Q: The target is the bacterial alkylphosphonate uptake protein, and the binder is an antibody Fv with a heavy and a light chain, each numbered sequentially from its own first residue.
Target sequence: MIVKDSNGTALADGDSVLVIKDLKVKGTSVTLKRGTLCKNIRLTDDEELIECNVEKVKGLVLRTEFLKKA
Starting heavy and light chains: VH: QVQLLESGGKLVKPGGSLRLSCAASGFSLRYYGMIWIRQAPGKGLEWISYINALGNYIIYADSLMGRFTISRDNAKNSLYLQMNSLRTEDTAVYYCARISVVAKTDSNGDRDDDHWGQGTLVTVSS VL: DIVMTQSPLSLPVTPGEPASISCRSSQSLLGEVGYNDLEWYLQKPGQSPQLLIYLASRRLSGVPDRFSGSGSGTDFTLKISRVEAEDAGVYYCMQERSDPPTFGGGTKVEIK
Every structure and every binding effect discussed here is a computed prediction, and nothing has been measured. The first round puts light E96R on the starting design. Light Glu96, in CDR-L3, lies against target Lys24 and Lys26, hydrogen-bonds Lys24 through its backbone, and reaches the backbone of Gly27 with its side chain. What's the likely effect of the substitution?

A: Likely a loss in binding, and a large one by prediction, so the starting design remains the running best. The model finds no reliable placement for Arg96, so its new contacts can't be read. A plausible reason is charge: an arginine replaces an acid beside two target lysines, and like charges repel.

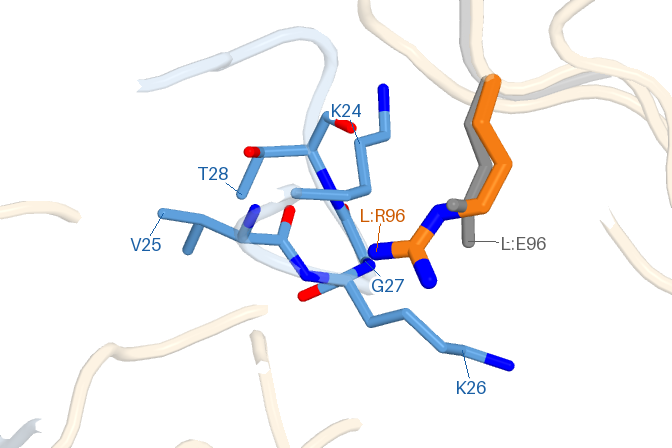
Light E96R laid onto the earlier design's pose, with the old side chain in gray, the new one in orange and target Lys24, Val25, Lys26, Gly27 and Thr28 in blue. Throughout, dashed lines are the polar contacts of just the one model drawn; the text goes by what most predictions agree on, which may be fewer bonds.

Q: Next come two CDR-L3 substitutions together, light R97S and light P101L. Arg97 only grazes target Ser29, and Pro101 has just marginal contact with target Gly27 and Thr28. Would you expect the pair to loosen this binder's hold on the target?

A: No, the prediction is that it tightens it, by a plain margin. Both substitutions are carried forward into a new running best. Ser97 still only grazes Ser29, while Leu101 now rests firmly against Gly27 and Thr28. Leucine's longer greasy side chain probably covers more of that surface than proline did, but the pair was tried together, so the credit can't be assigned to either one.

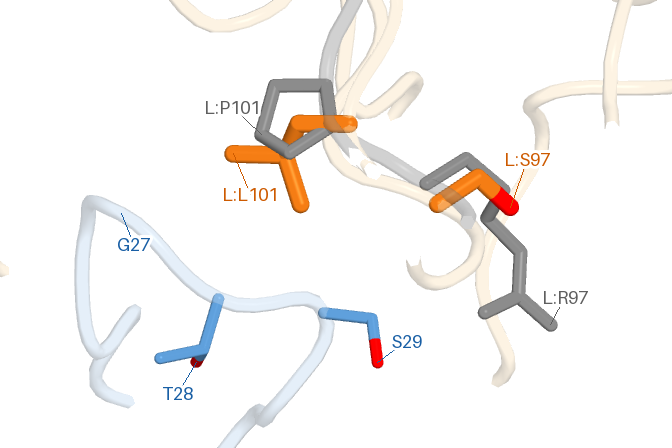
Light R97S and P101L, shown with target Gly27, Thr28 and Ser29.

Q: This round joins heavy D114E to light E96S. Heavy Asp114, in CDR-H3, forms a salt bridge with target Lys26. Light Glu96 still contacts Lys24 and hydrogen-bonds Gly27. Is the double variant a stronger binder than the running best?

A: No, weaker by prediction, and the running best stands. Glu114 has no steady contact with the target, even though it keeps the negative charge. Ser96 hydrogen-bonds Lys24 through both backbone and side chain, but the bond to Gly27 is gone. The likely problem is weaker charge pairing with the target's lysines, though the round can't say which substitution matters more.

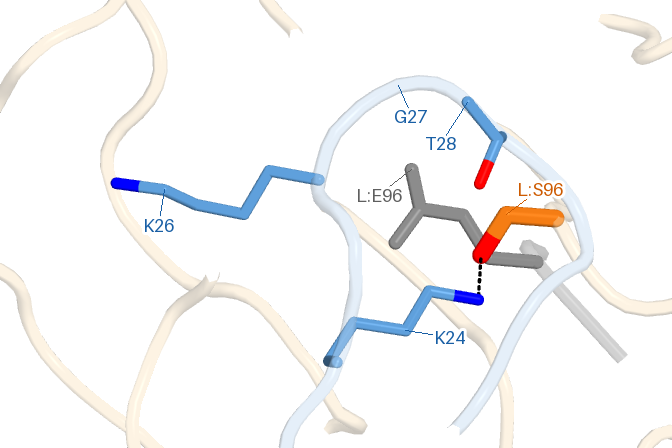
Light E96S, shown with target Lys24, Lys26, Gly27 and Thr28.

Q: Now heavy N56D, alone. Asn56 sits in CDR-H2, lies against target Lys58 and hydrogen-bonds the backbone of Gly59 with its side chain. Does the N56D variant enhance binding of the binder to the target?

A: No, it is predicted to reduce binding, and Asn56 stays. Asp56 still lies against Lys58, but the bond to Gly59 disappears. Elsewhere, heavy Asp112 loses a salt bridge with Lys26. An acid near a lysine sounds promising, yet the model shows no salt bridge to Lys58, so the new charge probably goes largely unrewarded.

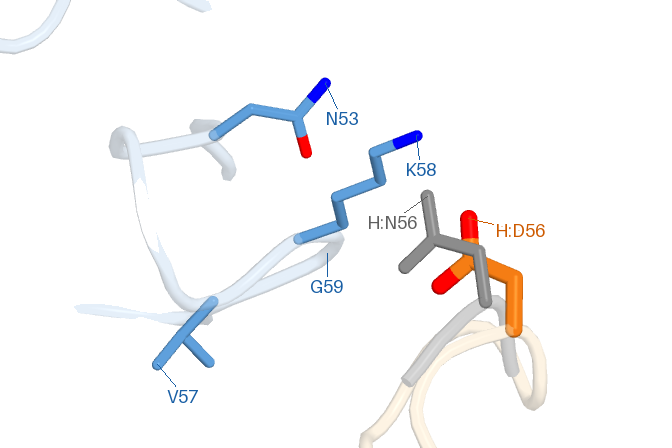
Heavy N56D, shown with target Asn53, Val57, Lys58 and Gly59.

Q: Light E96S returns, this time with light D99I. Glu96 has the same contacts as before, and Asp99, also in CDR-L3, hydrogen-bonds both the side chain and the backbone of target Ser29. Any binding penalty from the pair?

A: Yes, a large predicted penalty, so neither substitution is kept. Ser96 again bonds Lys24 but not Gly27. Ile99 leans on Thr28 and loses both bonds to Ser29. Isoleucine's side chain can't hydrogen-bond, which probably suits a polar serine poorly, but the two substitutions' shares can't be separated.

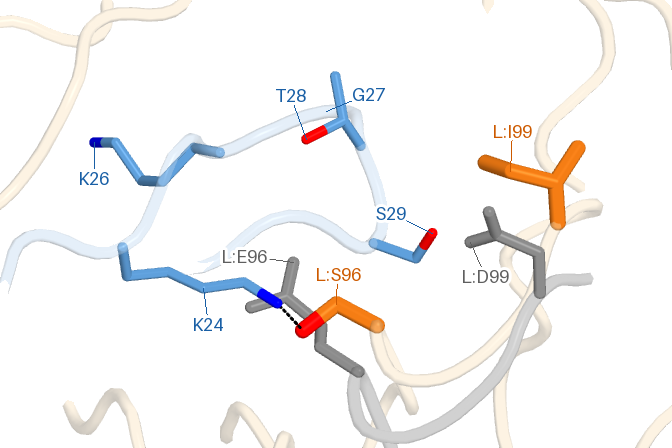
Light E96S and D99I, shown with target Lys24, Lys26, Gly27, Thr28 and Ser29.

Q: Heavy Y31M is next, in CDR-H1. Tyr31 nestles among target Thr44, Asp45, Leu49 and Val61, and its side chain hydrogen-bonds both the side chain and the backbone of Asp45. Does Y31M leave binding intact?

A: No, it is predicted to impair binding, and the tyrosine stays. Met31 keeps contact with Thr44 and Leu49 but loses Val61 and everything at Asp45. Methionine is greasy enough for the leucine, but it has no hydroxyl to offer the aspartate, which is the likeliest reason for the drop.

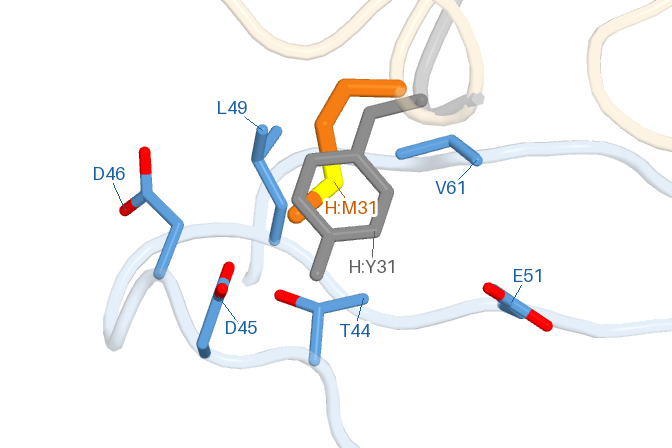
Heavy Y31M, shown with target Thr44, Asp45, Asp46, Leu49, Glu51 and Val61.

Q: This round combines heavy L54V, in CDR-H2, with light S97M, in CDR-L3. Leu54 rests on target Gly59, and Ser97 only grazes Ser29. What's the likely effect of the two together?

A: Likely a loss in binding, predicted to be large, and the running best is unchanged. Val54 still touches Gly59, and Met97 still only grazes Ser29. Nearby, heavy Tyr50 loses its contact with Gly27, and heavy Asn52 trades bonds to the backbones of Val57 and Gly59 for one to Lys58. These shifts don't clearly explain so large a drop, and neither substitution can be singled out.

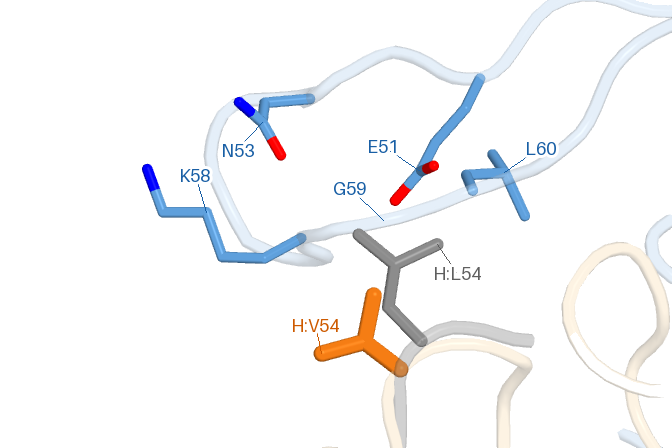
Heavy L54V, shown with target Glu51, Asn53, Lys58, Gly59 and Leu60.

Q: Light E96Q comes alone. Glutamine is nearly the same size and shape as the glutamate that meets Lys24 and Gly27, but it is uncharged. Would you expect E96Q to loosen this binder's hold on the target?

A: Yes, it is predicted to loosen it considerably, so Glu96 stays. Gln96 keeps every contact listed for Glu96, including the bond to Gly27. What changes nearby is heavy Asn52, which loses its bonds to Val57 and Gly59. With shape and contacts preserved, the missing negative charge beside Lys24 and Lys26 is the likeliest culprit.

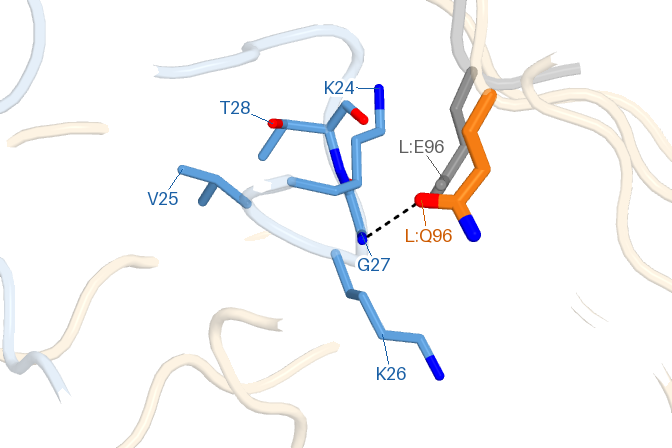
Light E96Q, shown with target Lys24, Val25, Lys26, Gly27 and Thr28.

Q: Heavy Y57L is the next substitution, in CDR-H2. The binder's Tyr57 lies against the target's own residue 57, a valine. Is the Y57L variant a stronger binder than the running best?

A: No, weaker by prediction, and Tyr57 remains. Leu57 makes no steady contact with the target. Heavy Asn52 also loses its bonds to target Val57 and Gly59, and light Glu32 loses a salt bridge with Lys33. Leucine is greasy but smaller than tyrosine, so it probably covers too little of the valine.

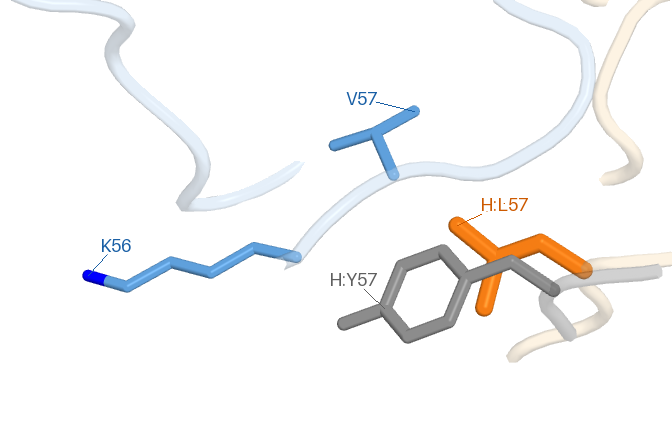
Heavy Y57L, shown with target Lys56 and Val57.

Q: Now heavy S100R, in CDR-H3. Ser100 meets target Lys26 through a hydrogen bond between the two backbones. Does the S100R variant enhance binding of the binder to the target?

A: No, it is predicted to reduce binding, and the serine stays. The backbone bond to Lys26 is lost, and Arg100 ends up near target Arg63. Two positive charges brought close together probably repel, and this stretch of the target is already rich in positive side chains.

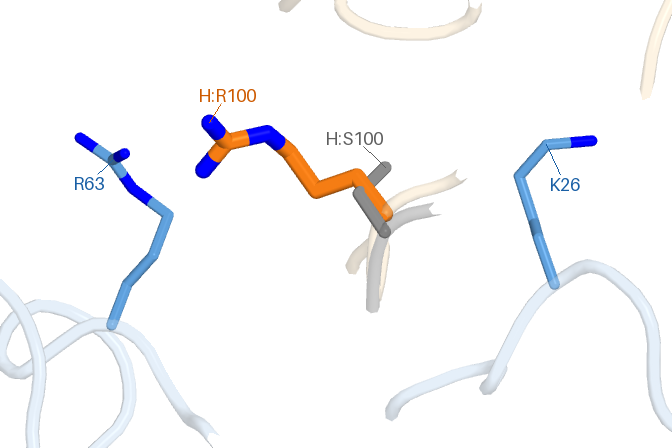
Heavy S100R, shown with target Lys26 and Arg63.

Q: Light V33S, in CDR-L1, is paired with another trial of light E96S. Val33 lies against target Asp22, and Glu96 contacts Lys24 and Gly27 as before. Any binding penalty from this pair?

A: Yes, a predicted penalty, and both original residues stay. Ser33 merely skims Asp22, and Ser96 bonds Lys24 but again misses Gly27. Heavy Tyr50 and Ile59 also lose contacts with Gly27 and Thr28. The loss of the acid at light 96 probably contributes, as its neutral replacement by glutamine suggests, but the share due to V33S is unknown.

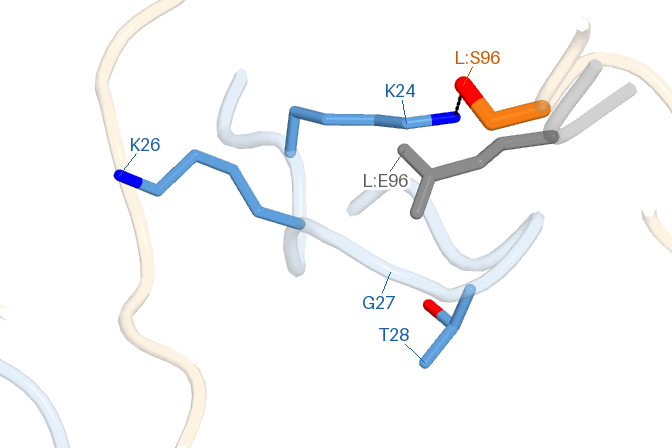
Light E96S, shown with target Lys24, Lys26, Gly27 and Thr28.

Q: Heavy N52Y puts a large aromatic residue into CDR-H2. Asn52 uses its side chain to hydrogen-bond the backbones of target Val57 and Gly59. Does N52Y leave binding intact?

A: No, it is predicted to impair binding badly, so Asn52 stays. Tyr52 lies against Thr28 and Val57, but both backbone bonds vanish. Its neighbors suffer too: heavy Asn56, Tyr57 and Ile59 lose their contacts with Lys58, Val57 and Thr28. The ring is probably too bulky for a spot where a small polar side chain fits.

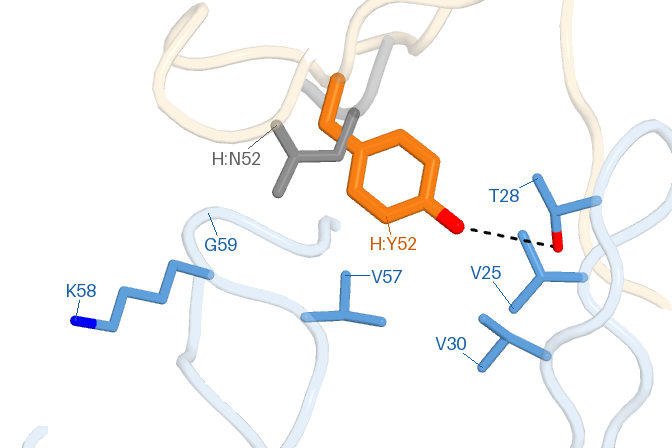
Heavy N52Y, shown with target Val25, Thr28, Val30, Val57, Lys58 and Gly59.

Q: Heavy position 56 comes up again, now as N56H. Asn56 still lies against Lys58 and bonds the backbone of Gly59. What's the likely effect of the histidine?

A: Likely a gain in binding, a plain one by prediction, and N56H joins the running best. His56 rests on both Lys58 and Gly59, though the side-chain bond to Gly59 is gone. Heavy Leu54 gains a backbone-to-backbone bond with Gly59, and heavy Tyr57 now also reaches Val30. The broader ring probably offers more contact surface than asparagine, without aspartate's fixed negative charge.

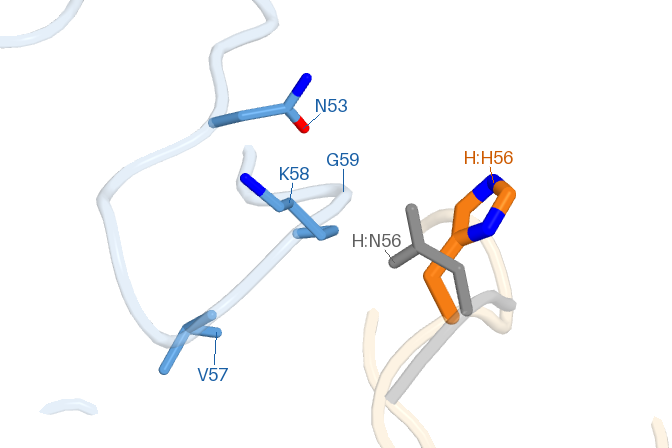
Heavy N56H, shown with target Asn53, Val57, Lys58 and Gly59.

Q: This round pairs heavy L54W with light D37E. Leu54 touches target Glu51 and Gly59 and shares the backbone bond with Gly59. Asp37, in CDR-L1, forms a salt bridge with Lys24. Would you expect the pair to loosen this binder's hold on the target?

A: Yes, a large loosening is predicted, and neither is kept. Trp54 gains contacts, spreading over Arg42, Glu51, Asn53 and Gly59 with a hydrogen bond to Glu51, but the backbone bond to Gly59 goes. Glu37 keeps its salt bridge and adds a bond to Thr31. Heavy His56 loses Lys58, perhaps because the tryptophan is too large for its surroundings. The pair leaves that unproven.

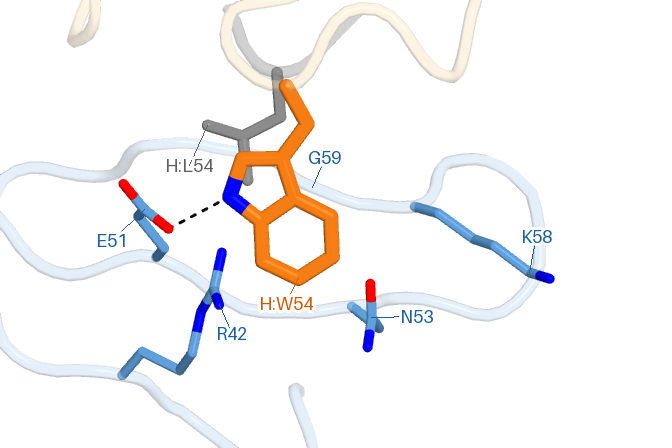
Heavy L54W, shown with target Arg42, Glu51, Asn53, Lys58 and Gly59.

Q: Heavy Y57T and heavy D114N go in together. Tyr57 now lies against target Val30 and Val57, while Asp114 holds its salt bridge with Lys26. Is this variant a stronger binder than the running best?

A: No, far weaker by prediction, and the running best holds. Thr57 finds a hydrogen bond to the backbone of Lys58 but loses both valines, and Asn114 has no steady contact. Heavy Tyr50, Leu54 and Ile59 each lose a contact as well. Losing an aromatic ring and a charge at once probably hurts, in proportions this round can't settle.

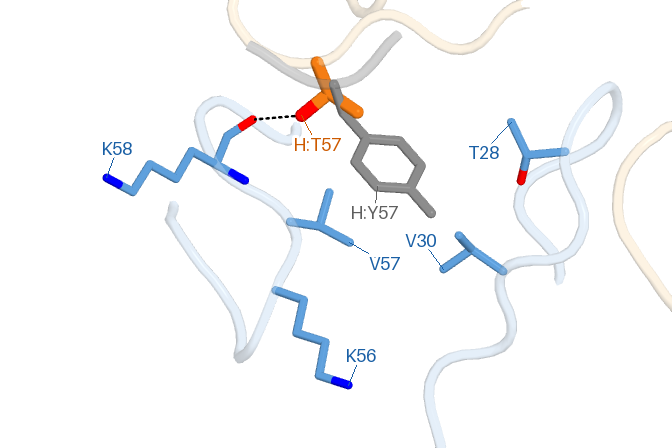
Heavy Y57T, shown with target Thr28, Val30, Lys56, Val57 and Lys58.

Q: Heavy V101I is a small change in CDR-H3. Val101 sits against target Leu23, Val25 and Leu62. Does the V101I variant enhance binding of the binder to the target?

A: Yes, it is predicted to enhance binding by a plain margin, and it is carried forward. Ile101 touches the same three residues. The backbone bond between heavy Ser100 and Lys26 is lost, while heavy Lys104 no longer crowds the like-charged Lys24. Isoleucine's slightly larger greasy side chain probably fills this apolar patch better.

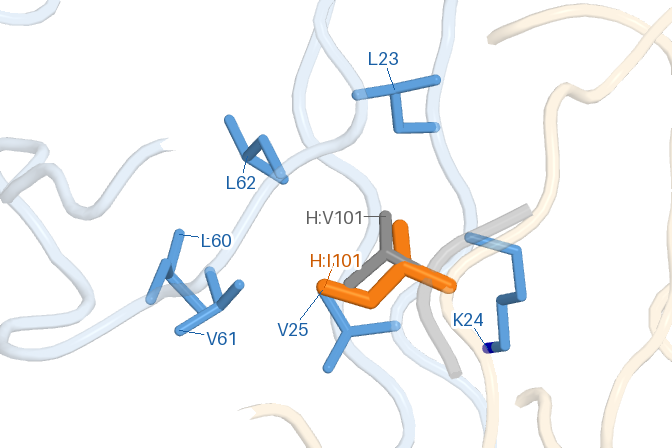
Heavy V101I, shown with target Leu23, Lys24, Val25, Leu60, Val61 and Leu62.

Q: Which design stands as the overall best?

A: The one carrying heavy N56H and V101I with light R97S and P101L, predicted to bind far better than the starting design.
Final heavy and light chains: VH: QVQLLESGGKLVKPGGSLRLSCAASGFSLRYYGMIWIRQAPGKGLEWISYINALGHYIIYADSLMGRFTISRDNAKNSLYLQMNSLRTEDTAVYYCARISIVAKTDSNGDRDDDHWGQGTLVTVSS VL: DIVMTQSPLSLPVTPGEPASISCRSSQSLLGEVGYNDLEWYLQKPGQSPQLLIYLASRRLSGVPDRFSGSGSGTDFTLKISRVEAEDAGVYYCMQESSDPLTFGGGTKVEIK

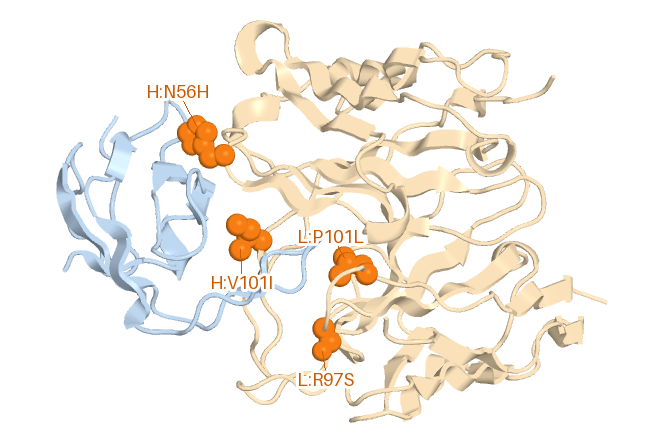
The whole final complex, with the target in pale blue, the binder in pale orange and the side chains that differ from the start as orange spheres.

Q: So what does this target want from a binder?

A: The predictions favor negative charge facing its lysines. Light Glu96 is the clearest case: arginine and glutamine each fail there alone, and serine fails in every pairing. Heavy Asp114 and light Asp99 also look worth keeping, with more doubt, since their replacements were only tried in pairs. Extra positive charge is best avoided at light 96 and heavy 100.

On the heavy chain, the predictions favor tyrosine at 31, where it serves both Leu49 and Asp45, and at 57, where it covers target valines. Position 52 wants a compact polar side chain that can bond the target's backbone, not a bulky ring. Position 56 favors histidine over asparagine, and asparagine over aspartate. Leucine at 54 seems preferable to valine or tryptophan, though both came with partners.

Position 101 of the heavy chain wants a greasy side chain against Leu23, Val25 and Leu62, with isoleucine ahead of valine. Light Leu101 appears useful against Gly27 and Thr28, although it arrived together with Ser97. Finally, added contacts alone are a poor guide: the tryptophan round gains several and is still predicted to bind far worse.